Q: A tryptophan sits on a helix at this site on a bacterial nucleotidyltransferase, in a surface that also carries several acidic side chains.

The target sequence is: MAAQPDPRLTRFREELLPIIMRVFAPDRVIAFGSRTRGEALRSSDLDLIVVARSFANVPWVDRQARVQEAIGAPFAMDFLCYTPEEFARKVEEFGVVQTAARTGIVLHPAAA

The starting minibinder, 76 residues long, is: MTPREAGLRFLEAARAAVRARMAQGVSDRVAQGLRRHVRWLAAYIDHVADLGIGLEEAEAGYRKLFRRLEDFIRAN

Folding the sequences together gives this model.
Amino acid sequence: MAAQPDPRLTRFREELLPIIMRVFAPDRVIAFGSRTRGEALRSSDLDLIVVARSFANVPWVDRQARVQEAIGAPFAMDFLCYTPEEFARKVEEFGVVQTAARTGIVLHPAAA
Amino acid sequence: MTPREAGLRFLEAARAAVRARMAQGVSDRVAQGLRRHVRWLAAYIDHVADLGIGLEEAEAGYRKLFRRLEDFIRAN
């Protein structure tokens, strides 16, 4: 039996993810954090990892701002943005990226 | 001083600034924003170490992220 979906995650998936797909052509988008575990407060951030080759041309410190600007973020979101090579390395190390890859919801690619 | 050691000093300062703001009382939204800025700085420190970014470039990034935290605190 499916739990009631998180409304911010649903809105992101339906309205904002398509924009991210068009602008950044990401290899992977992962939701993680409290909203994926049913622990979210109403005001909790939606936590996302975005993996895209195009981030290689953007200083790490500016990547999240580029994503927020592209989507016109309508509520609080936190983006951790990596190139595929960076993500592959981080996934093998203990930390937030490994945890998100193991326990998060993979929004792209869909249902693989 | 290594780029990582410099980053850890910025992270300590960021955590101190967040504690001070939290002590004044904050909404859940502001608390999450404060934690988000600390997470960004911590993630950048790891990135600096992973890519071997030199001290001068690393410090410029740390200052940029720290300023964003300061701006957030001032606005909230």
């Amino acid at each position: 039996m499916a739990a009631q979906p998180d409304p911010r995650l649903t809105r992101f998936r339906e309205e904002l993810l398509p924009i991210i797909m068009r602008v950044f052509a990401p290899d992977r988008v992962i939701a993680f954090g409290s909203r994926t575990r049913g622990e979210a407060l109403r005001s909790s951030d939606l936590d996302l990892i975005v993996v895209a080759r195009s981030f290689a041309n953007v200083p790490w410190v500016d990547r999240q701002a580029r994503v927020q600007e592209a989507i016109g973020a309508p509520f609080a979101m936190d983006f951790l943005c990596y190139t595929p090579e960076e993500f592959a390395r981080k996934v093998e190390e203990f930390g937030v990226v490994q945890t998100a890859a193991r326990t998060g919801i993979v929004l792209h690619p869909a249902a693989a | 001083m290594t780029p990582r050691e410099a980053g850890l000093r910025f992270l300590e300062a960021a955590r101190a600034a967040v504690r001070a703001r939290m002590a004044q009382g904050v909404s859940d939204r502001v608390a999450q924003g404060l934690r988000r800025h600390v997470r960004w700085l911590a993630a950048y420190i790891d990135h600096v170490a992973d890519l071997g970014i030199g001290l001068e470039e690393a410090e410029a990034g740390y200052r940029k992220l720290f300023r964003r935290l300061e701006d957030f605190i001032r606005a909230n």

How do the two meet?

A: That tryptophan is the target's W60, and the binder's second helix rests A43, Y44 and H47 against it. The same helix pairs R36 and R39 with target aspartates, while the third helix meets the target's V61 and D62. All the structures here come from modelling, and every effect on binding is computed from them rather than measured.

Q: With the starting binder as the running best, what does the mutation D28N do?

A: Computed binding stays about level, so D28 remains. This second-helix aspartate only grazes the target's L41 and S43, and asparagine just grazes S43, leaving little contact to gain or lose.

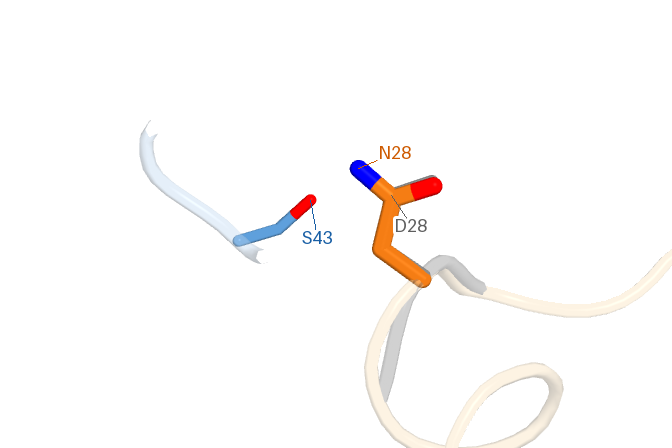
D28N near target S43, with the old binder laid onto the new pose, the old side chain gray, the new one orange and target residues blue. In every panel, a dashed line is a polar contact in that particular model; a bond that most other predictions lack is treated as absent in the text.

Q: What about Y44K, on the same helix?

A: It underperforms in silico and is dropped. Tyrosine lies against the target's W60 and V61, whereas the lysine design cannot be placed reliably. A charged, flexible side chain probably covers this nonpolar patch less well than a ring.

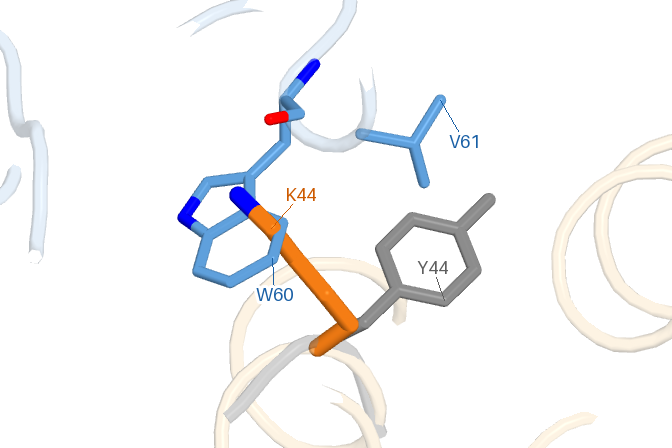
Y44K beside target W60 and V61, with the variant laid onto the earlier design's pose.

Q: And L65D, on the third helix?

A: That is predicted to be damaging, so leucine stays. L65 rests on the target's V61, and with aspartate the modelled arrangement becomes uncertain. Pressing a carboxylate against valine would likely strip away its water without offering a polar partner.

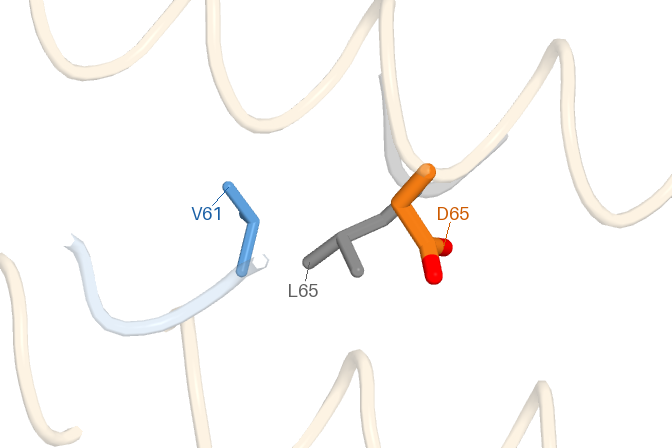
L65D beside target V61.

Q: How does W40Q fare, on the second helix?

A: Computed binding goes up, making this the running best. The binder's tryptophan hydrogen-bonds to the target's Q64 and D78. Glutamine keeps the D78 bond, touches Q64 without bonding to it, and adds contact with target W60 and a hydrogen bond to the backbone of target F79. Its slim amide seems well suited to the polar groups of that strand.

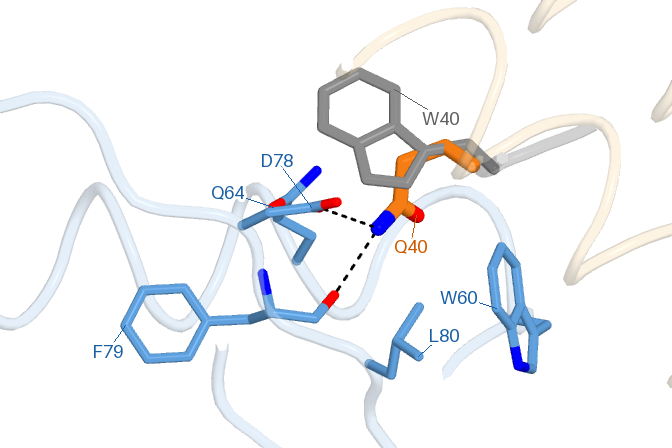
W40Q among target W60, Q64, D78, F79 and L80.

Q: With Q40 in place, what comes of A43V, one turn along?

A: This design outperforms the running best in silico and replaces it. Alanine touches only the target's W60, while valine also reaches L80. The added methyl groups plausibly fill a nonpolar space, outweighing the contact that binder Q40 loses with target Q64.

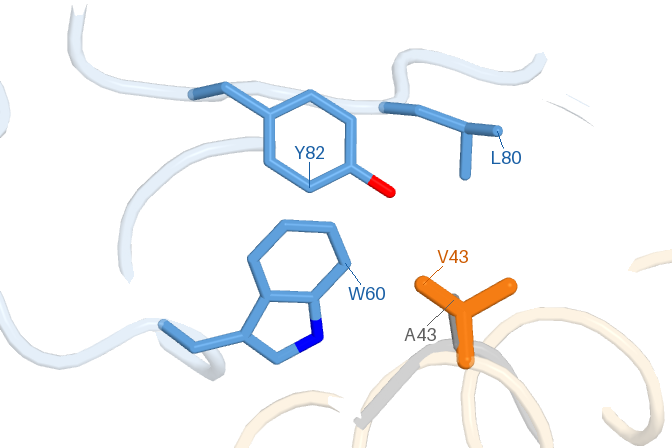
A43V among target W60, L80 and Y82.

Q: What happens with R36L?

A: Computed binding goes down, and R36 is retained. Both side chains lie against the target's D45 and D78, but only arginine forms a salt bridge with D45. That suggests this acidic patch needs charge as well as contact.

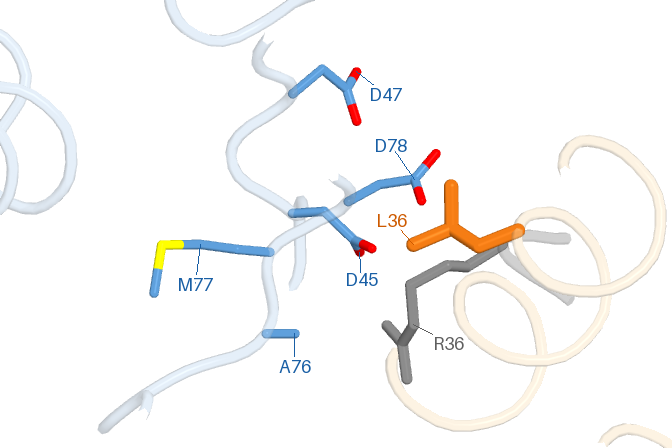
R36L near target D45, D47 and D78.

Q: Back on the third helix, what about L65V?

A: It is predicted to be damaging and is set aside. Leucine and valine both touch the target's V61, so the contacts alone don't explain the difference. The shorter, beta-branched valine may fit less snugly or suit the helix less well.

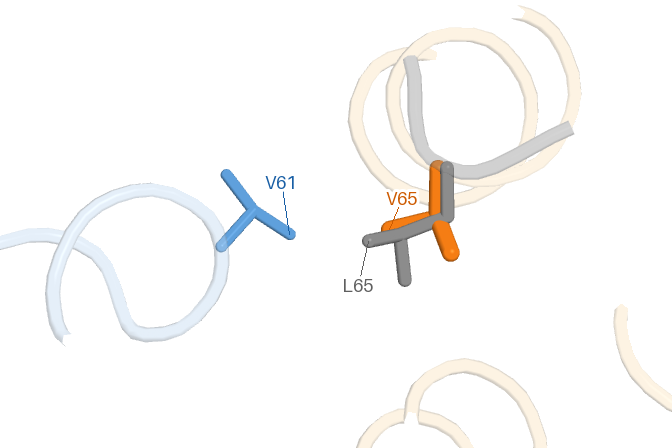
L65V beside target V61.

Q: How does Q40L compare?

A: It underperforms by a wide margin in silico, so Q40 stays. Leucine leans on the target's W60 but cannot make glutamine's hydrogen bonds to D78 and the F79 backbone. Since the two side chains are similar in size, polarity is the likely difference.

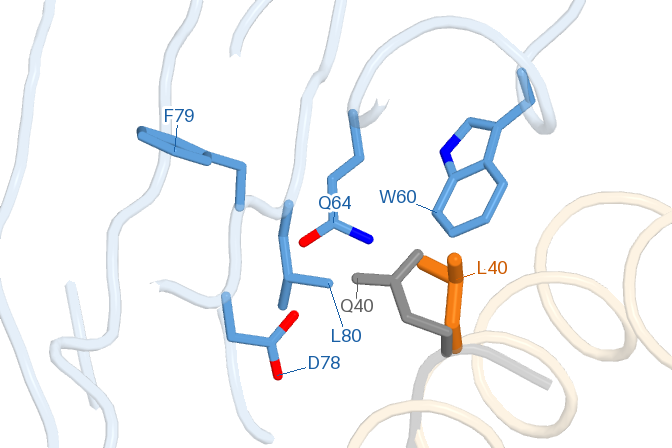
Q40L among target W60, Q64, D78, F79 and L80.

Q: What does G61Y do on the binder's third helix?

A: Computed binding falls sharply, and glycine is kept. It lies just within reach of the target's V61, and the tyrosine design yields no dependable pose. There may be no room for a large ring here, though no contacts are available to confirm that.

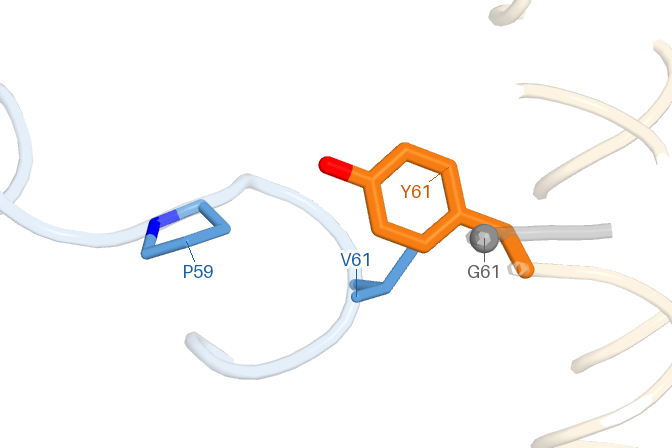
Binder G61Y near target P59 and V61.

Q: And D50E, toward the end of the second helix?

A: This design underperforms in silico, leaving D50 in place. Aspartate forms a salt bridge with the target's K90. Glutamate keeps it and adds packing and a salt bridge with target R89, while both sit near the like-charged target E93. The contacts don't account for the decline, and they show that an extra salt bridge need not help.

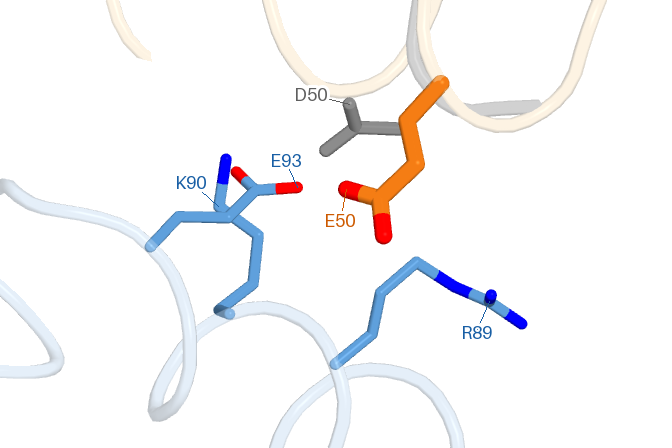
D50E near target R89, K90 and E93.

Q: What is the effect of H47R?

A: It is predicted to be severely damaging and is discarded. Histidine rests against the target's W60. Arginine does too, and pairs with target E86, but it also comes close to the positive target R89. Repulsion, or the loss of a compact ring against the tryptophan, could outweigh the new salt bridge.

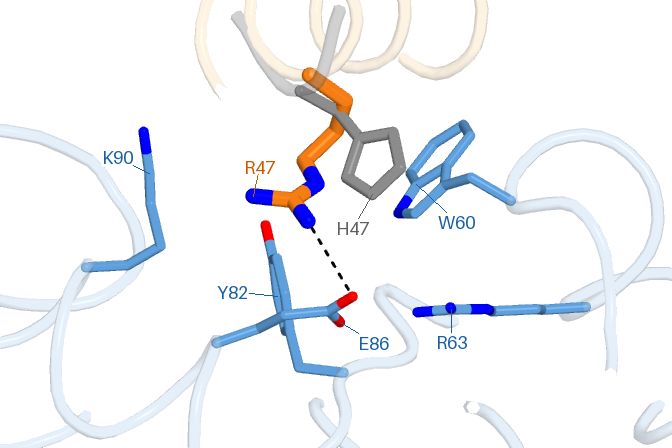
H47R among target W60, R63, Y82, E86 and K90.

Q: What about R35H, earlier in that helix?

A: It is predicted to be tolerated, with no gain, so the running best stands. In this design R35 only brushes the target's D47, and histidine holds no lasting contact, so little appears to be lost.

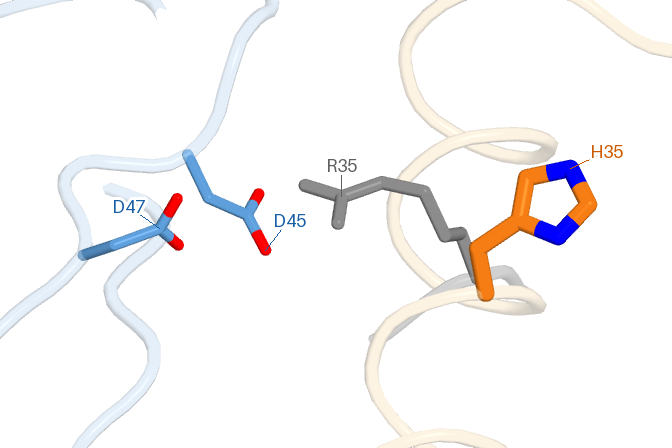
R35H near target D45 and D47.

Q: How does Q32E turn out?

A: Computed binding hardly moves, and Q32 stays. Either residue sits against S44 in a target loop. Glutamate adds a hydrogen bond to the backbone of target D45 but approaches that residue's negative charge, and the two effects may cancel.

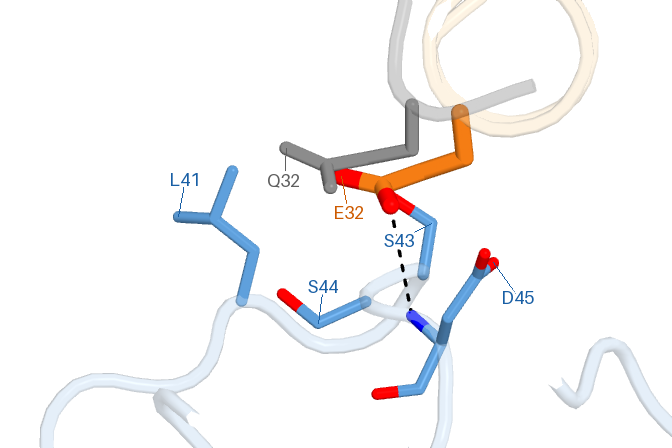
Q32E near target L41, S43, S44 and D45.

Q: And L51Q, also on the second helix?

A: It is predicted to be advantageous and joins W40Q and A43V in the running best. Leucine skims the target's E86 and R89, and glutamine skims only E86, which explains little. Elsewhere, binder R35 gains a salt bridge with target D45, and binder D50 gains a backbone hydrogen bond to target R89. The benefit may therefore come from a small shift in how the helix sits.

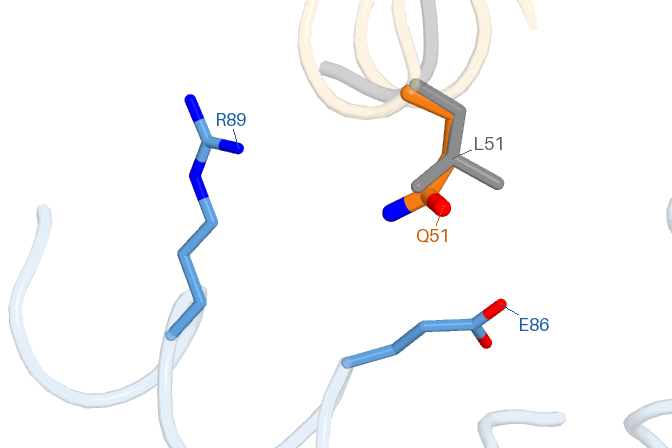
L51Q near target E86 and R89.

Q: On that background, what does K64D do?

A: Computed binding drops, so the lysine remains. From the third helix, K64 touches the target's V61 and forms a salt bridge with D62. Aspartate gives up both and sets a negative charge near D62, presumably turning attraction into repulsion.

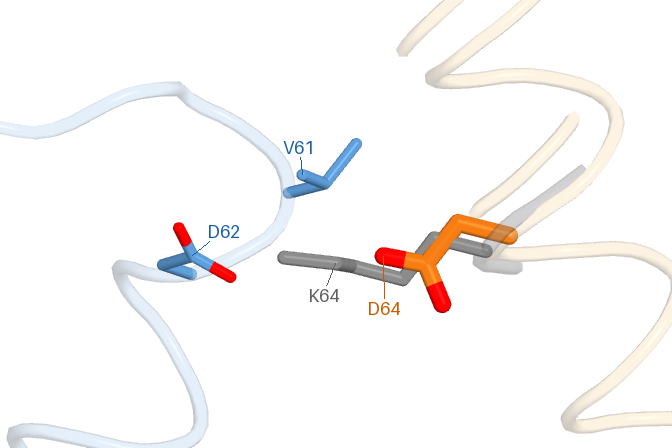
K64D beside target V61 and D62.

Q: What about R36K?

A: The two designs perform about equally in silico, and R36 is kept. Lysine still lies against the target's D78 but moves the salt bridge from D45 to D47. Binder R35 loses its bridges to target D45 and D47, while binder D28 gains contact with target L41, and binder Q32 with target D45. Taken with R36L, this suggests that positive charge matters more than which residue supplies it.

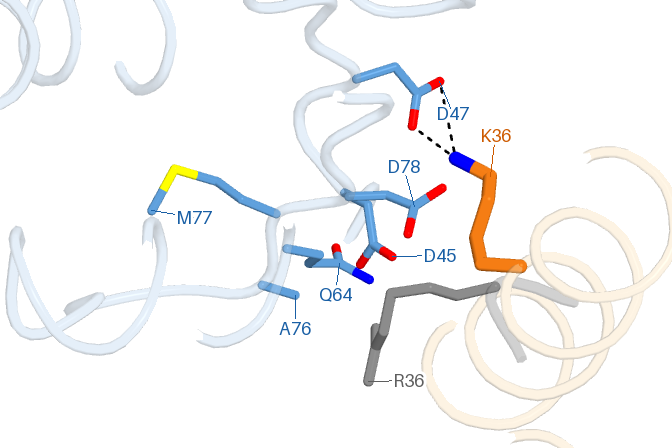
R36K near target D45, D47 and D78.

Q: How does Q40M fare?

A: It underperforms in silico and is not carried forward. Methionine touches the target's W60 and Q64 but lacks the hydrogen bonds to D78 and F79, and binder R35 loses its salt bridges too. As with leucine, nonpolar contact apparently cannot replace the amide's bonds to the strand.

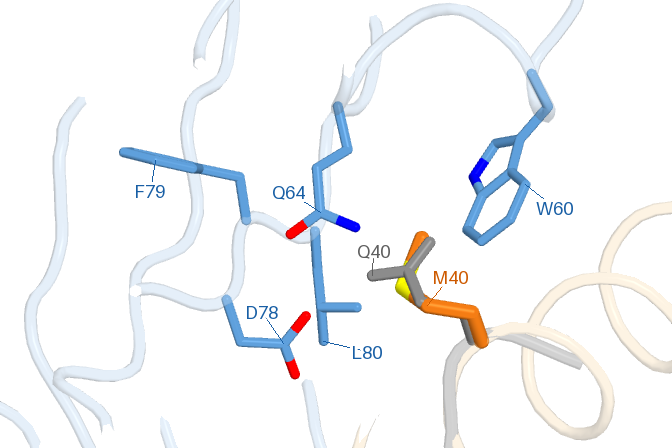
Q40M among target W60, Q64, D78, F79 and L80.

Q: What does Q32E do now that Q51 is present?

A: Computed binding is again essentially unchanged, so Q32 remains. Contact with the target's S44 persists, and glutamate sits near the like-charged D45, this time without the backbone hydrogen bond. The matching outcomes suggest that neither the bond nor the repulsion counts for much.

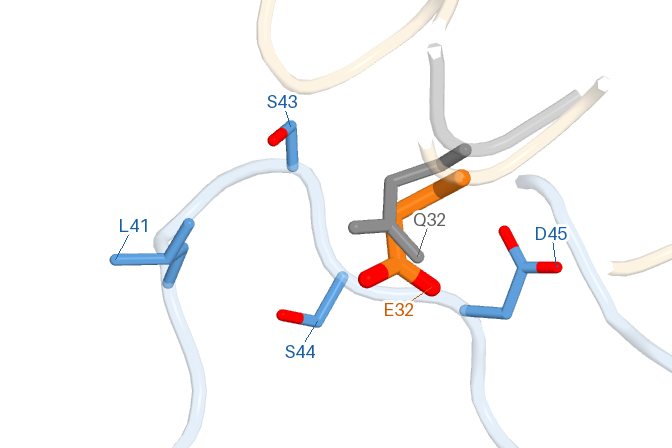
Q32E beside target L41, S43, S44 and D45.

Q: And R68Q, on the third helix?

A: It is predicted to be tolerated, without displacing the running best. Arginine bonds to the backbone of the target's V61 and pairs with D62. Glutamine makes no persistent contact, and binder R35 also loses its bridge to target D47. The contacts don't explain why this costs so little, although binder K64 offers D62 another partner.

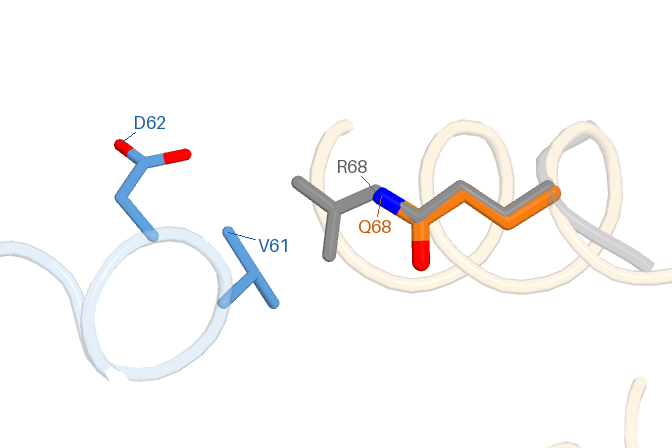
R68Q near target V61 and D62.

Q: Which design comes out best overall?

A: The one carrying W40Q, A43V and L51Q. It far outperforms the starting binder in silico, and its interface is predicted with confidence.

Its sequence is: MTPREAGLRFLEAARAAVRARMAQGVSDRVAQGLRRHVRQLAVYIDHVADQGIGLEEAEAGYRKLFRRLEDFIRAN

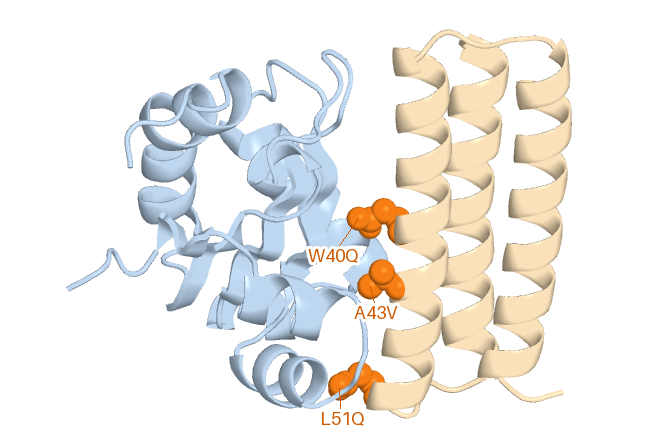
The whole final complex, with the target pale blue, the binder pale orange and the side chains from W40Q, A43V and L51Q as orange spheres.

Q: So what does this target want from a binder?

A: The predictions favor close packing around the target's W60, V61 and L80, supplied by valine at binder position 43, rings at 44 and 47, and leucine at 65. Beside that patch, they favor glutamine at 40, where it can hydrogen-bond to target D78 and the F79 backbone.

Around this core they favor complementary charge: arginine or lysine at binder position 36 for the target's aspartate cluster, and lysine at 64 for target D62. Binder R39 also pairs with that cluster, though no mutation tests it. Glutamine is preferred to leucine at 51, perhaps indirectly, while positions 28, 32, 35 and 68 accept the substitutions tried.

In the binder, the predictions argue against leucine or methionine at 40, a bulky ring at 61, lysine at 44, and aspartate or valine at 65. They also disfavor removing the positive charge at 36 or reversing it at 64. Arginine at 47 and glutamate at 50 are worth avoiding too, since each adds a modelled salt bridge yet lowers computed binding.